Scientist: The residue that catches my eye is an aspartate on a strand of the target, a charge flanked by leucines. The target is a bacterial DNA polymerase beta domain-containing protein, and the binder is a nanobody, numbered sequentially rather than by an antibody scheme.

Target: MATVGIQEQIKEICKKIVNKFHPEKIILFGSYAYGEPNQYSDVDLFVVMPFKGSSLSQVAKIITRTKPDFALDLIVCTPEQLKEKLAIHDRFIQTIVQKGKIAYEAKHD

Starting nanobody: DVQLQASGGGSVQAGGSLRLSCVASQNVRNLLELGWYRQVPGSQRERVALIIGDVEDYAGSVEGRFTISRDNAKNSIYLQMNNLKPEDSAVYYCRARQYRAYWGQGTQVTVSS

Modelled complex:
Amino acid sequence: MATVGIQEQIKEICKKIVNKFHPEKIILFGSYAYGEPNQYSDVDLFVVMPFKGSSLSQVAKIITRTKPDFALDLIVCTPEQLKEKLAIHDRFIQTIVQKGKIAYEAKHD
Amino acid sequence: DVQLQASGGGSVQAGGSLRLSCVASQNVRNLLELGWYRQVPGSQRERVALIIGDVEDYAGSVEGRFTISRDNAKNSIYLQMNNLKPEDSAVYYCRARQYRAYWGQGTQVTVSS
Repeated sequence: MATVGIQEQIKEICKKIVNKFHPEKIILFGSYAYGEPNQYSDVDLFVVMPFKGSSLSQVAKIITRTKPDFALDLIVCTPEQLKEKLAIHDRFIQTIVQKGKIAYEAKHD
Repeated sequence: DVQLQASGGGSVQAGGSLRLSCVASQNVRNLLELGWYRQVPGSQRERVALIIGDVEDYAGSVEGRFTISRDNAKNSIYLQMNNLKPEDSAVYYCRARQYRAYWGQGTQVTVSS
């Protein structure tokens, strides 16, 4: 009875990311958003937030500070990088934005 | 498109050591994340150790006992497991990710008390 399901784990990791990193947006994508997940499916999250350095370094910071217990496929972009990728019609990013489920969105002025 | 073959599992007494290997069909230098996960029946796969760029990350339960490494020349990822405990018994899976994740078939580790 104490087993935490994958949906609750997704909610918890999103809360940890929000609390520690204050992203602008988190989008759930892949099989848990618009596919048919199974016991082998990874959780796919797209995080939009400001950061310096490479996206890979930022992914490492998030993983090491939130320590998800499950397999998490994390992609991070700055708001500027997202704008650039959409302007060049990056199909992978377009699919995430168009079909993904918003798990968190910060309020703007 | 990436195929992963894990090996090196087996049976060992508590306190013993094992070294797991995972050979990738493509250049591991081009993969964003490399790692090991483990699974016991009835549970989902849990994180053991990751390499993300130049950063290594370990689950708290294995920190100080397990070491992940890679050999780019051999397209291989390793997990050195020392001071093994019965609770380390599981099927161990290697994983590599670029856009999507690729999983190995797993190798059984059994630690007897």

Colleague: That is the target's Asp73. Every structure and outcome here is a computed prediction, with no assay behind it. Each candidate is compared with the parent, the best design so far.

Scientist: What does R95H do in the binder's CDR3?

Colleague: Predicted affinity falls sharply. Arg95 forms salt bridges with the target's Asp42 and Asp73, whereas the histidine candidate cannot be placed reliably. Histidine is shorter and mostly neutral, so it probably cannot serve those acids.

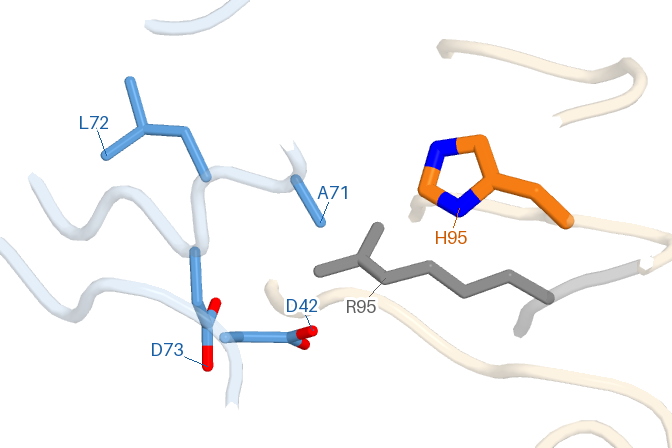
R95H beside the target's Asp42 and Asp73, with the old side chain gray, the new one orange and target residues blue. Throughout, dashed lines are the polar contacts of just the one model drawn; a bond that most other predictions lack is treated as absent in the text.

Scientist: And D57A, in CDR2?

Colleague: The calculation disfavors it. Asp57 rests against the target's Thr64 and pairs with its Lys67. Alanine has no charge to offer that lysine, and the binding geometry becomes uncertain.

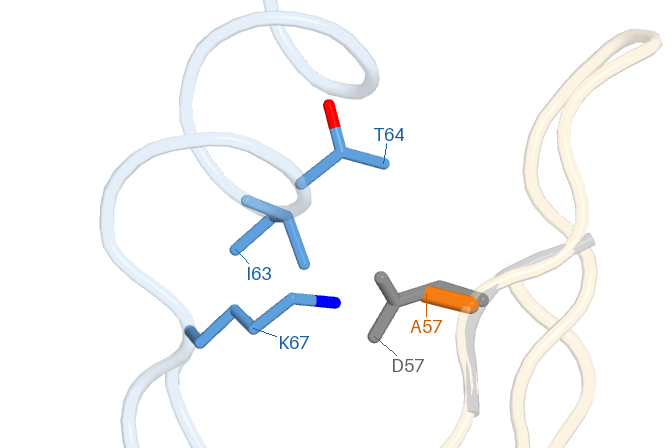
D57A overlaid on the parent's pose, near the target's Thr64 and Lys67.

Scientist: How about R95T?

Colleague: Predicted affinity drops steeply, and no dependable pose emerges. Threonine is small and uncharged, so the salt bridges to the target's Asp42 and Asp73 cannot form.

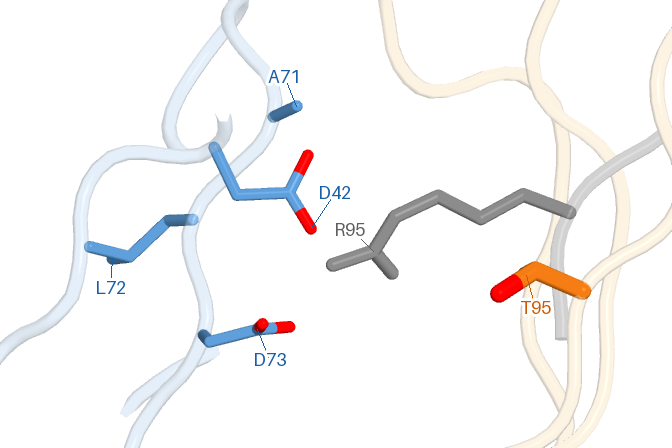
R95T with the target's Asp42 and Asp73.

Scientist: Suppose we combine E33M in CDR1 with R97F in CDR3.

Colleague: Predicted affinity rises, and this becomes the parent. Glu33 only grazes the target's Val59, Leu72 and Leu74, and Met33 similarly brushes Leu72 and Asp73. Arg97 gives up a salt bridge to Asp73 and a hydrogen bond to the Leu74 backbone, while Phe97 lies against Asp73 and Ile75. Elsewhere, the binder's Tyr99 gains contact with the target's Phe92, and its Arg45 leaves the target's Tyr40. Nonpolar side chains may suit this largely hydrophobic strand, but neither mutation can be credited alone.

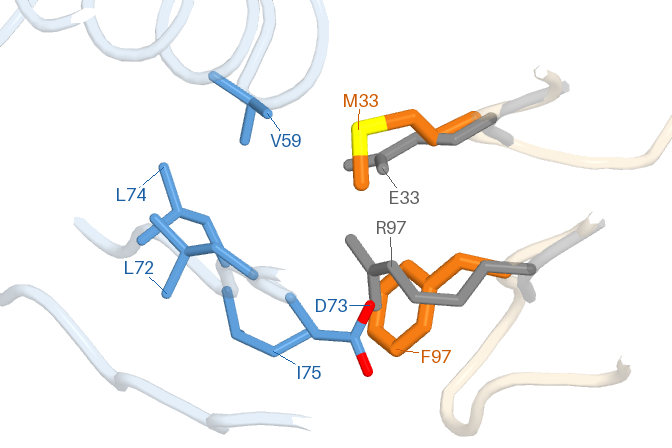
E33M and R97F by the target's Val59 and the strand from Leu72 to Ile75.

Scientist: What happens with D57Q?

Colleague: It is disfavored by the calculation. Gln57 hydrogen-bonds to the target's Thr64 and the Ile63 backbone, but loses the salt bridge to Lys67. The binder's Arg45 also regains Tyr40, and its Arg47 moves away from Lys67's like charge. Those apparent gains fall short, so, together with the alanine result, this suggests the negative charge matters.

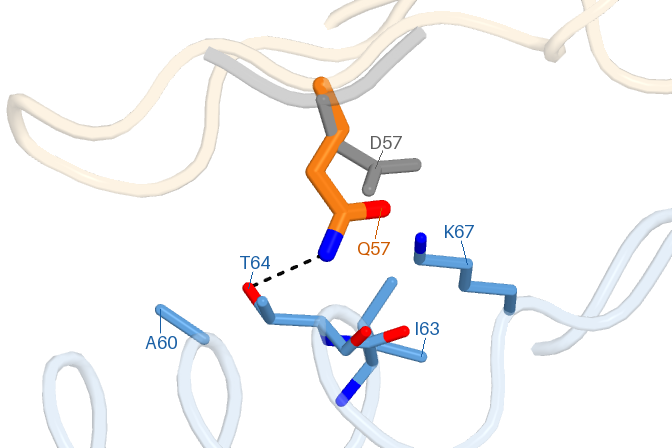
D57Q near the target's Ile63, Thr64 and Lys67.

Scientist: Back in CDR3, Y99L?

Colleague: Predicted affinity falls. Tyr99 sits against the target's Phe92, which leucine scarcely reaches. The smaller side chain probably covers less of that ring.

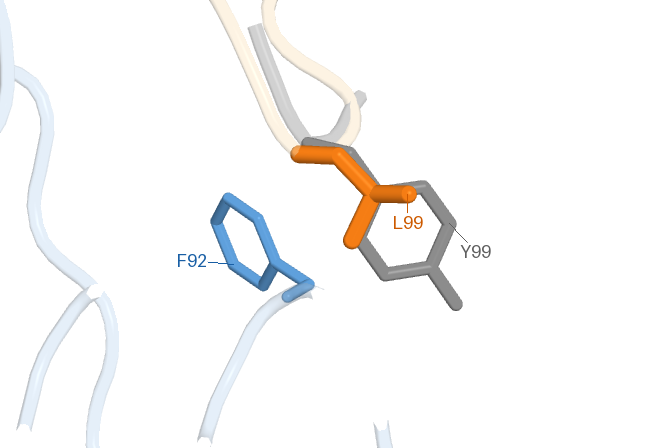
Y99L beside the target's Phe92.

Scientist: And Y99R?

Colleague: The calculation favors it, so Arg99 is carried forward. It keeps the packing on the target's Phe92 and adds a salt bridge to Asp90. Arginine offers a long stem for nonpolar contact and a charged tip, which apparently outweigh the nearness of the target's positive Lys85.

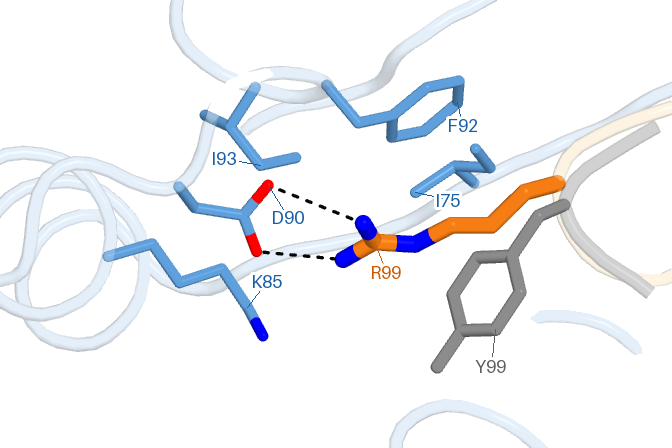
Y99R among the target's Lys85, Asp90 and Phe92.

Scientist: What about L32Y in CDR1?

Colleague: Predicted affinity is essentially unchanged, so Leu32 stays. Either side chain leans on the target's Leu56. Tyrosine adds a hydrogen bond to the Leu74 backbone, perhaps only repaying the cost of taking those polar groups out of water.

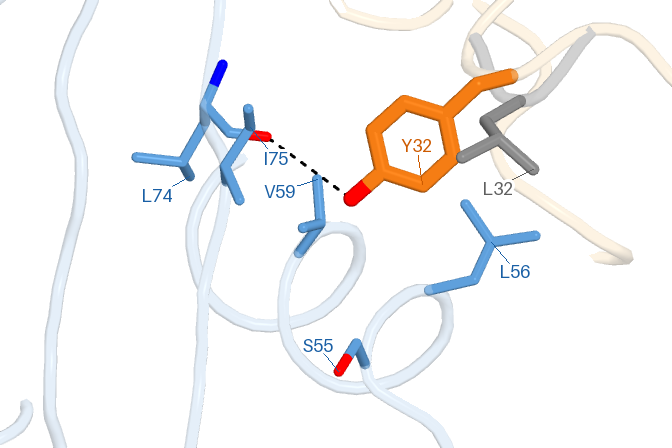
L32Y near the target's Leu56 and Leu74.

Scientist: Take L32P together with R99L.

Colleague: That candidate is disfavored by the calculation. The binder's Pro32 still meets the target's Leu56, and Leu99 meets Phe92, but the Asp90 salt bridge disappears, along with the closeness to Lys85. The lost pairing could explain it, though proline may also strain CDR1.

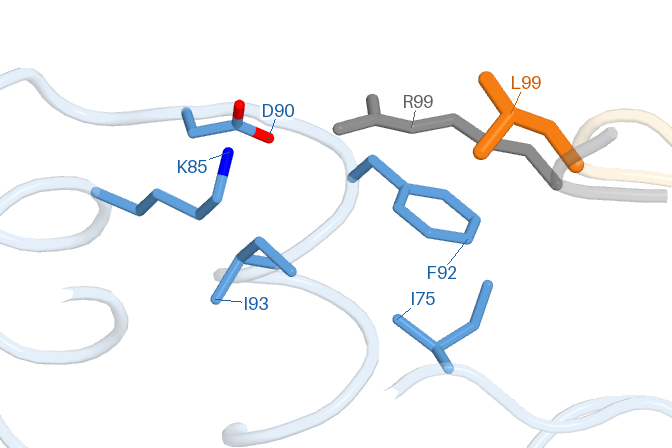
R99L with the target's Lys85, Asp90 and Phe92.

Scientist: R99I on its own?

Colleague: Predicted affinity falls a long way, and the nanobody's placement becomes unreliable. Isoleucine cannot pair with the target's Asp90 as arginine does, and its short, branched shape may fit Phe92 poorly.

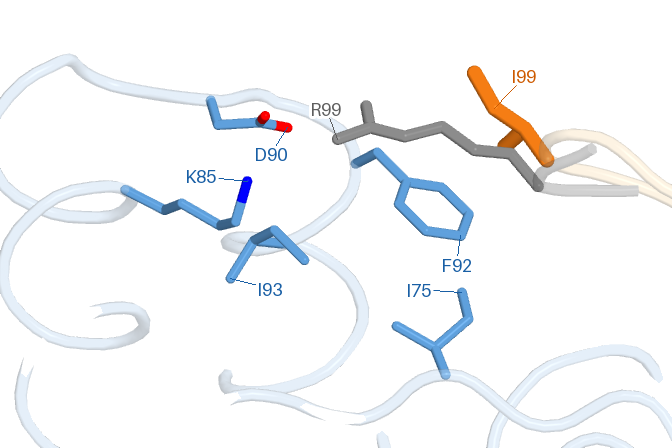
R99I overlaid on the parent's pose, near the target's Asp90 and Phe92.

Scientist: Does E56K in CDR2 make a difference?

Colleague: Predicted affinity holds about level, and the parent stands. Neither glutamate nor lysine makes lasting contact with the target here, which is probably why reversing the charge matters so little.

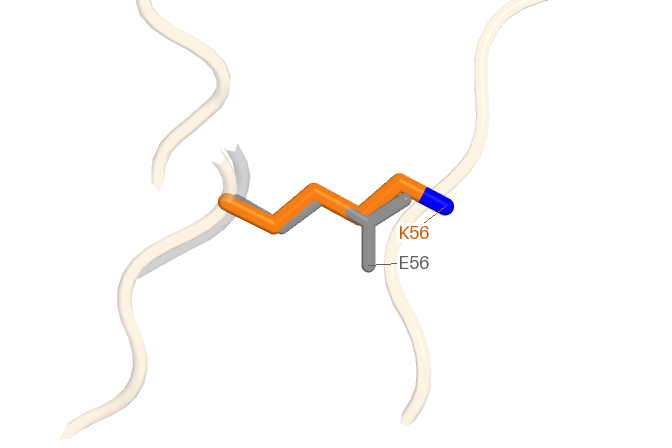
E56K, with no target residue close enough to be drawn.

Scientist: How does F97M fare with A101I, both in CDR3?

Colleague: The calculation strongly disfavors the pair. In the parent, Phe97 covers the target's Asp73 and Ile75, and Ala101 just skims Asp42 and Asp73. The candidate has no trustworthy pose. Losing the ring or crowding the acids could be responsible.

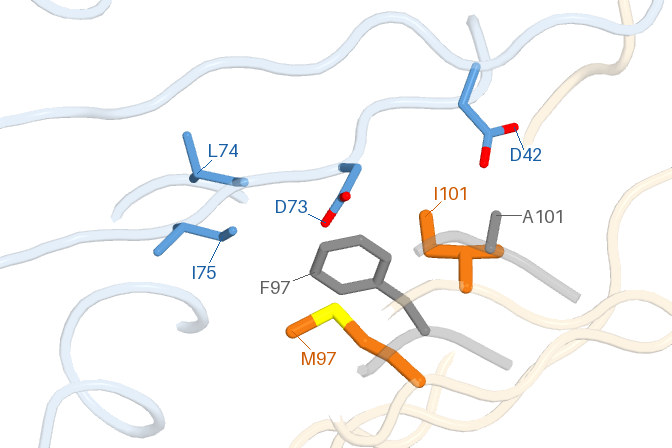
F97M and A101I near the target's Asp42, Asp73 and Ile75.

Scientist: And R95K?

Colleague: Predicted affinity rises, making this the parent. Like arginine, Lys95 forms salt bridges with the target's Asp42 and Asp73, so the contacts don't explain the gain. Its smaller charged tip may simply fit better. Set beside histidine and threonine, it suggests that this position needs reach and positive charge.

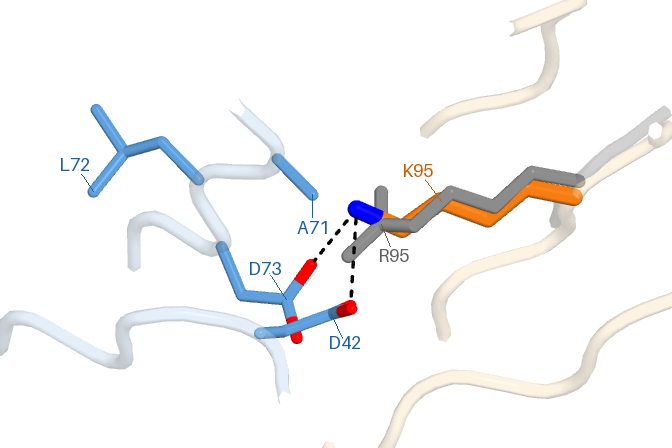
R95K beside the target's Asp42 and Asp73.

Scientist: What does A101R do?

Colleague: Predicted affinity falls. Where alanine makes only glancing contact, Arg101 presses on the target's Asp42 and forms salt bridges with Asp42, Asp44 and Asp73. That looks attractive, but the binder's Lys95 already serves Asp42 and Asp73, and a bulky neighbor may crowd it.

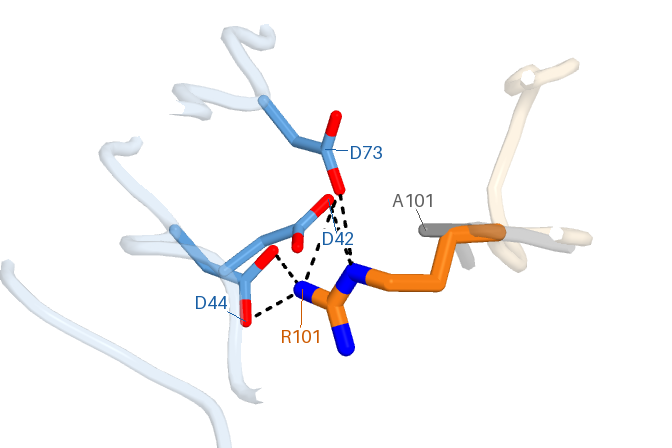
A101R with the target's Asp42, Asp44 and Asp73.

Scientist: Over in CDR2, L50F?

Colleague: It is heavily disfavored by the calculation. Leu50 hardly reaches the target's Ile63, while Phe50 packs against it. The added contact doesn't account for the loss; possibly the ring is too large for the space.

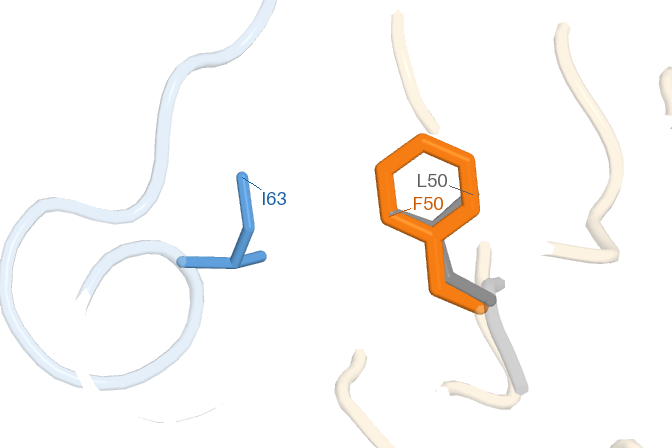
L50F next to the target's Ile63.

Scientist: What of L32F with A101I?

Colleague: Predicted affinity plunges. With no reliable pose, I can't say what replaces Leu32's contact with the target's Leu56, or Ala101's light touch on the acids. Position 32 tolerates tyrosine, and the other candidate with Ile101 also fares badly, so I suspect the isoleucine, though it is never tested alone.

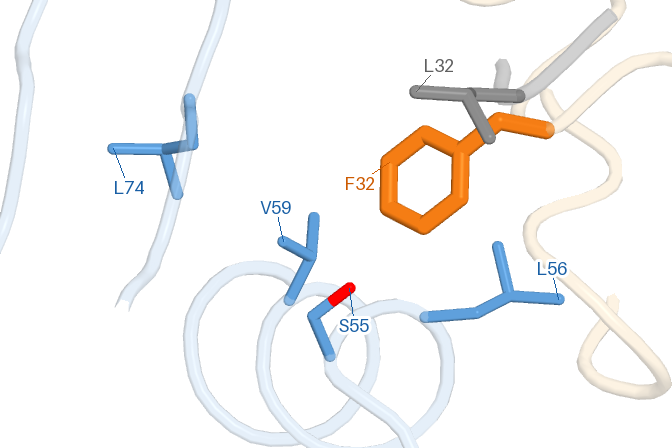
L32F near the target's Leu56, Val59 and Leu74.

Scientist: And F97N with A101R?

Colleague: The calculation disfavors it by a wide margin. Asn97 trades packing on the target's Asp73 and Ile75 for a hydrogen bond to Asp73, while Arg101 again bridges to Asp42, Asp44 and Asp73. The binder's Ile52 also loses the target's Val59, and Arg99 shifts away from Lys85. Since A101R alone costs less, removing the phenylalanine probably adds to the damage.

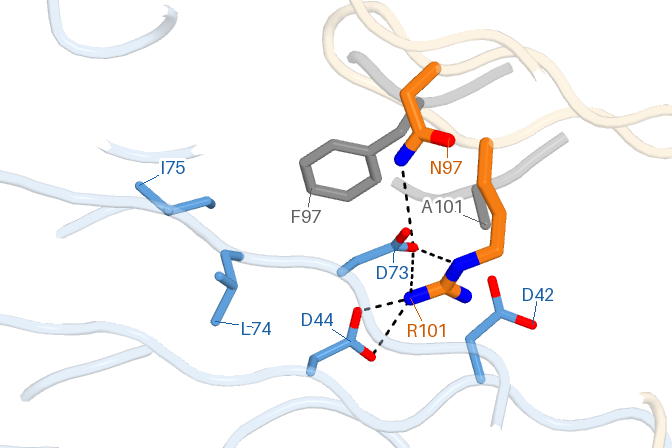
F97N and A101R by the target's Asp42, Asp44, Asp73 and Ile75.

Scientist: How about A101V?

Colleague: Predicted affinity falls sharply. Valine presses against the target's Asp42 and Asp73, which alanine only skirts. Its extra bulk may crowd these acids and shield them from water without offering any charge in return, which could be why it fares worse than arginine.

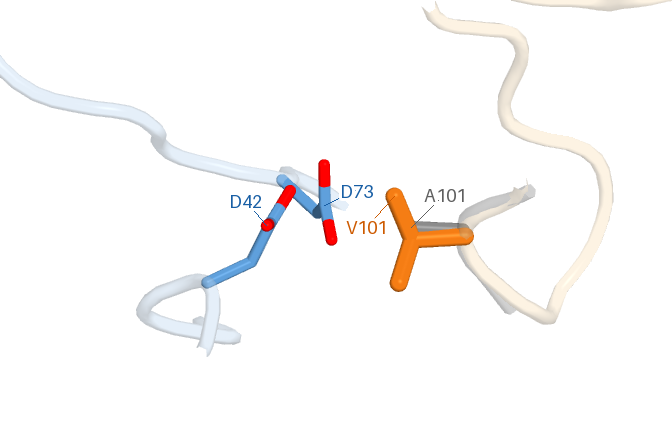
A101V with the target's Asp42 and Asp73.

Scientist: Which design comes out best overall?

Colleague: The one carrying E33M, R95K, R97F and Y99R. The calculation strongly favors it over the start, and its interface is modelled with confidence.

Final nanobody: DVQLQASGGGSVQAGGSLRLSCVASQNVRNLLMLGWYRQVPGSQRERVALIIGDVEDYAGSVEGRFTISRDNAKNSIYLQMNNLKPEDSAVYYCKAFQRRAYWGQGTQVTVSS

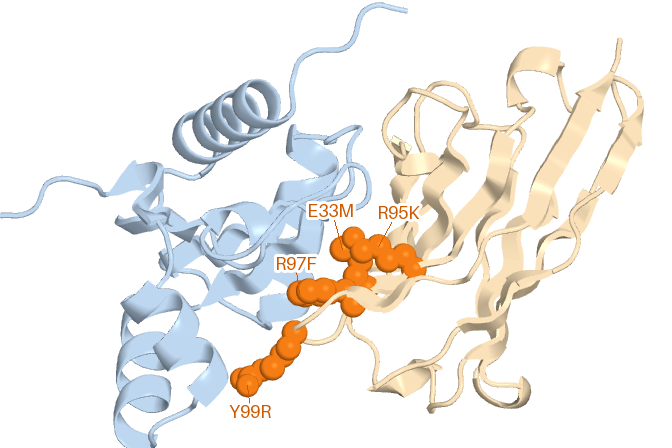
The final complex, target pale blue and binder pale orange, with side chains that differ from the start as orange spheres.

Scientist: So what does this target want from a binder?

Colleague: The predictions favor well-placed charges beside nonpolar packing. Position 95 wants a long positive side chain, preferably lysine, for the target's Asp42 and Asp73. Position 57 wants aspartate for Lys67, and position 99 does best with arginine, reaching Asp90 and Phe92. Phenylalanine at 97, introduced together with Met33, covers Asp73 and Ile75.

In the modelled complex, the binder's Leu32, Ile52 and Val55 supply hydrophobic contact along the target helix from Leu56 to Ile63. The framework contributes too, though it is untested: Tyr37 and Trp103 meet the target's Ala71, Gln39 and Arg45 meet Tyr40, and Arg47 holds the loop from Lys67 to Asp69.

The predictions argue against removing the charges at 57, 95 or 99, putting phenylalanine at 50, or enlarging Ala101, even when the larger side chain makes more contact.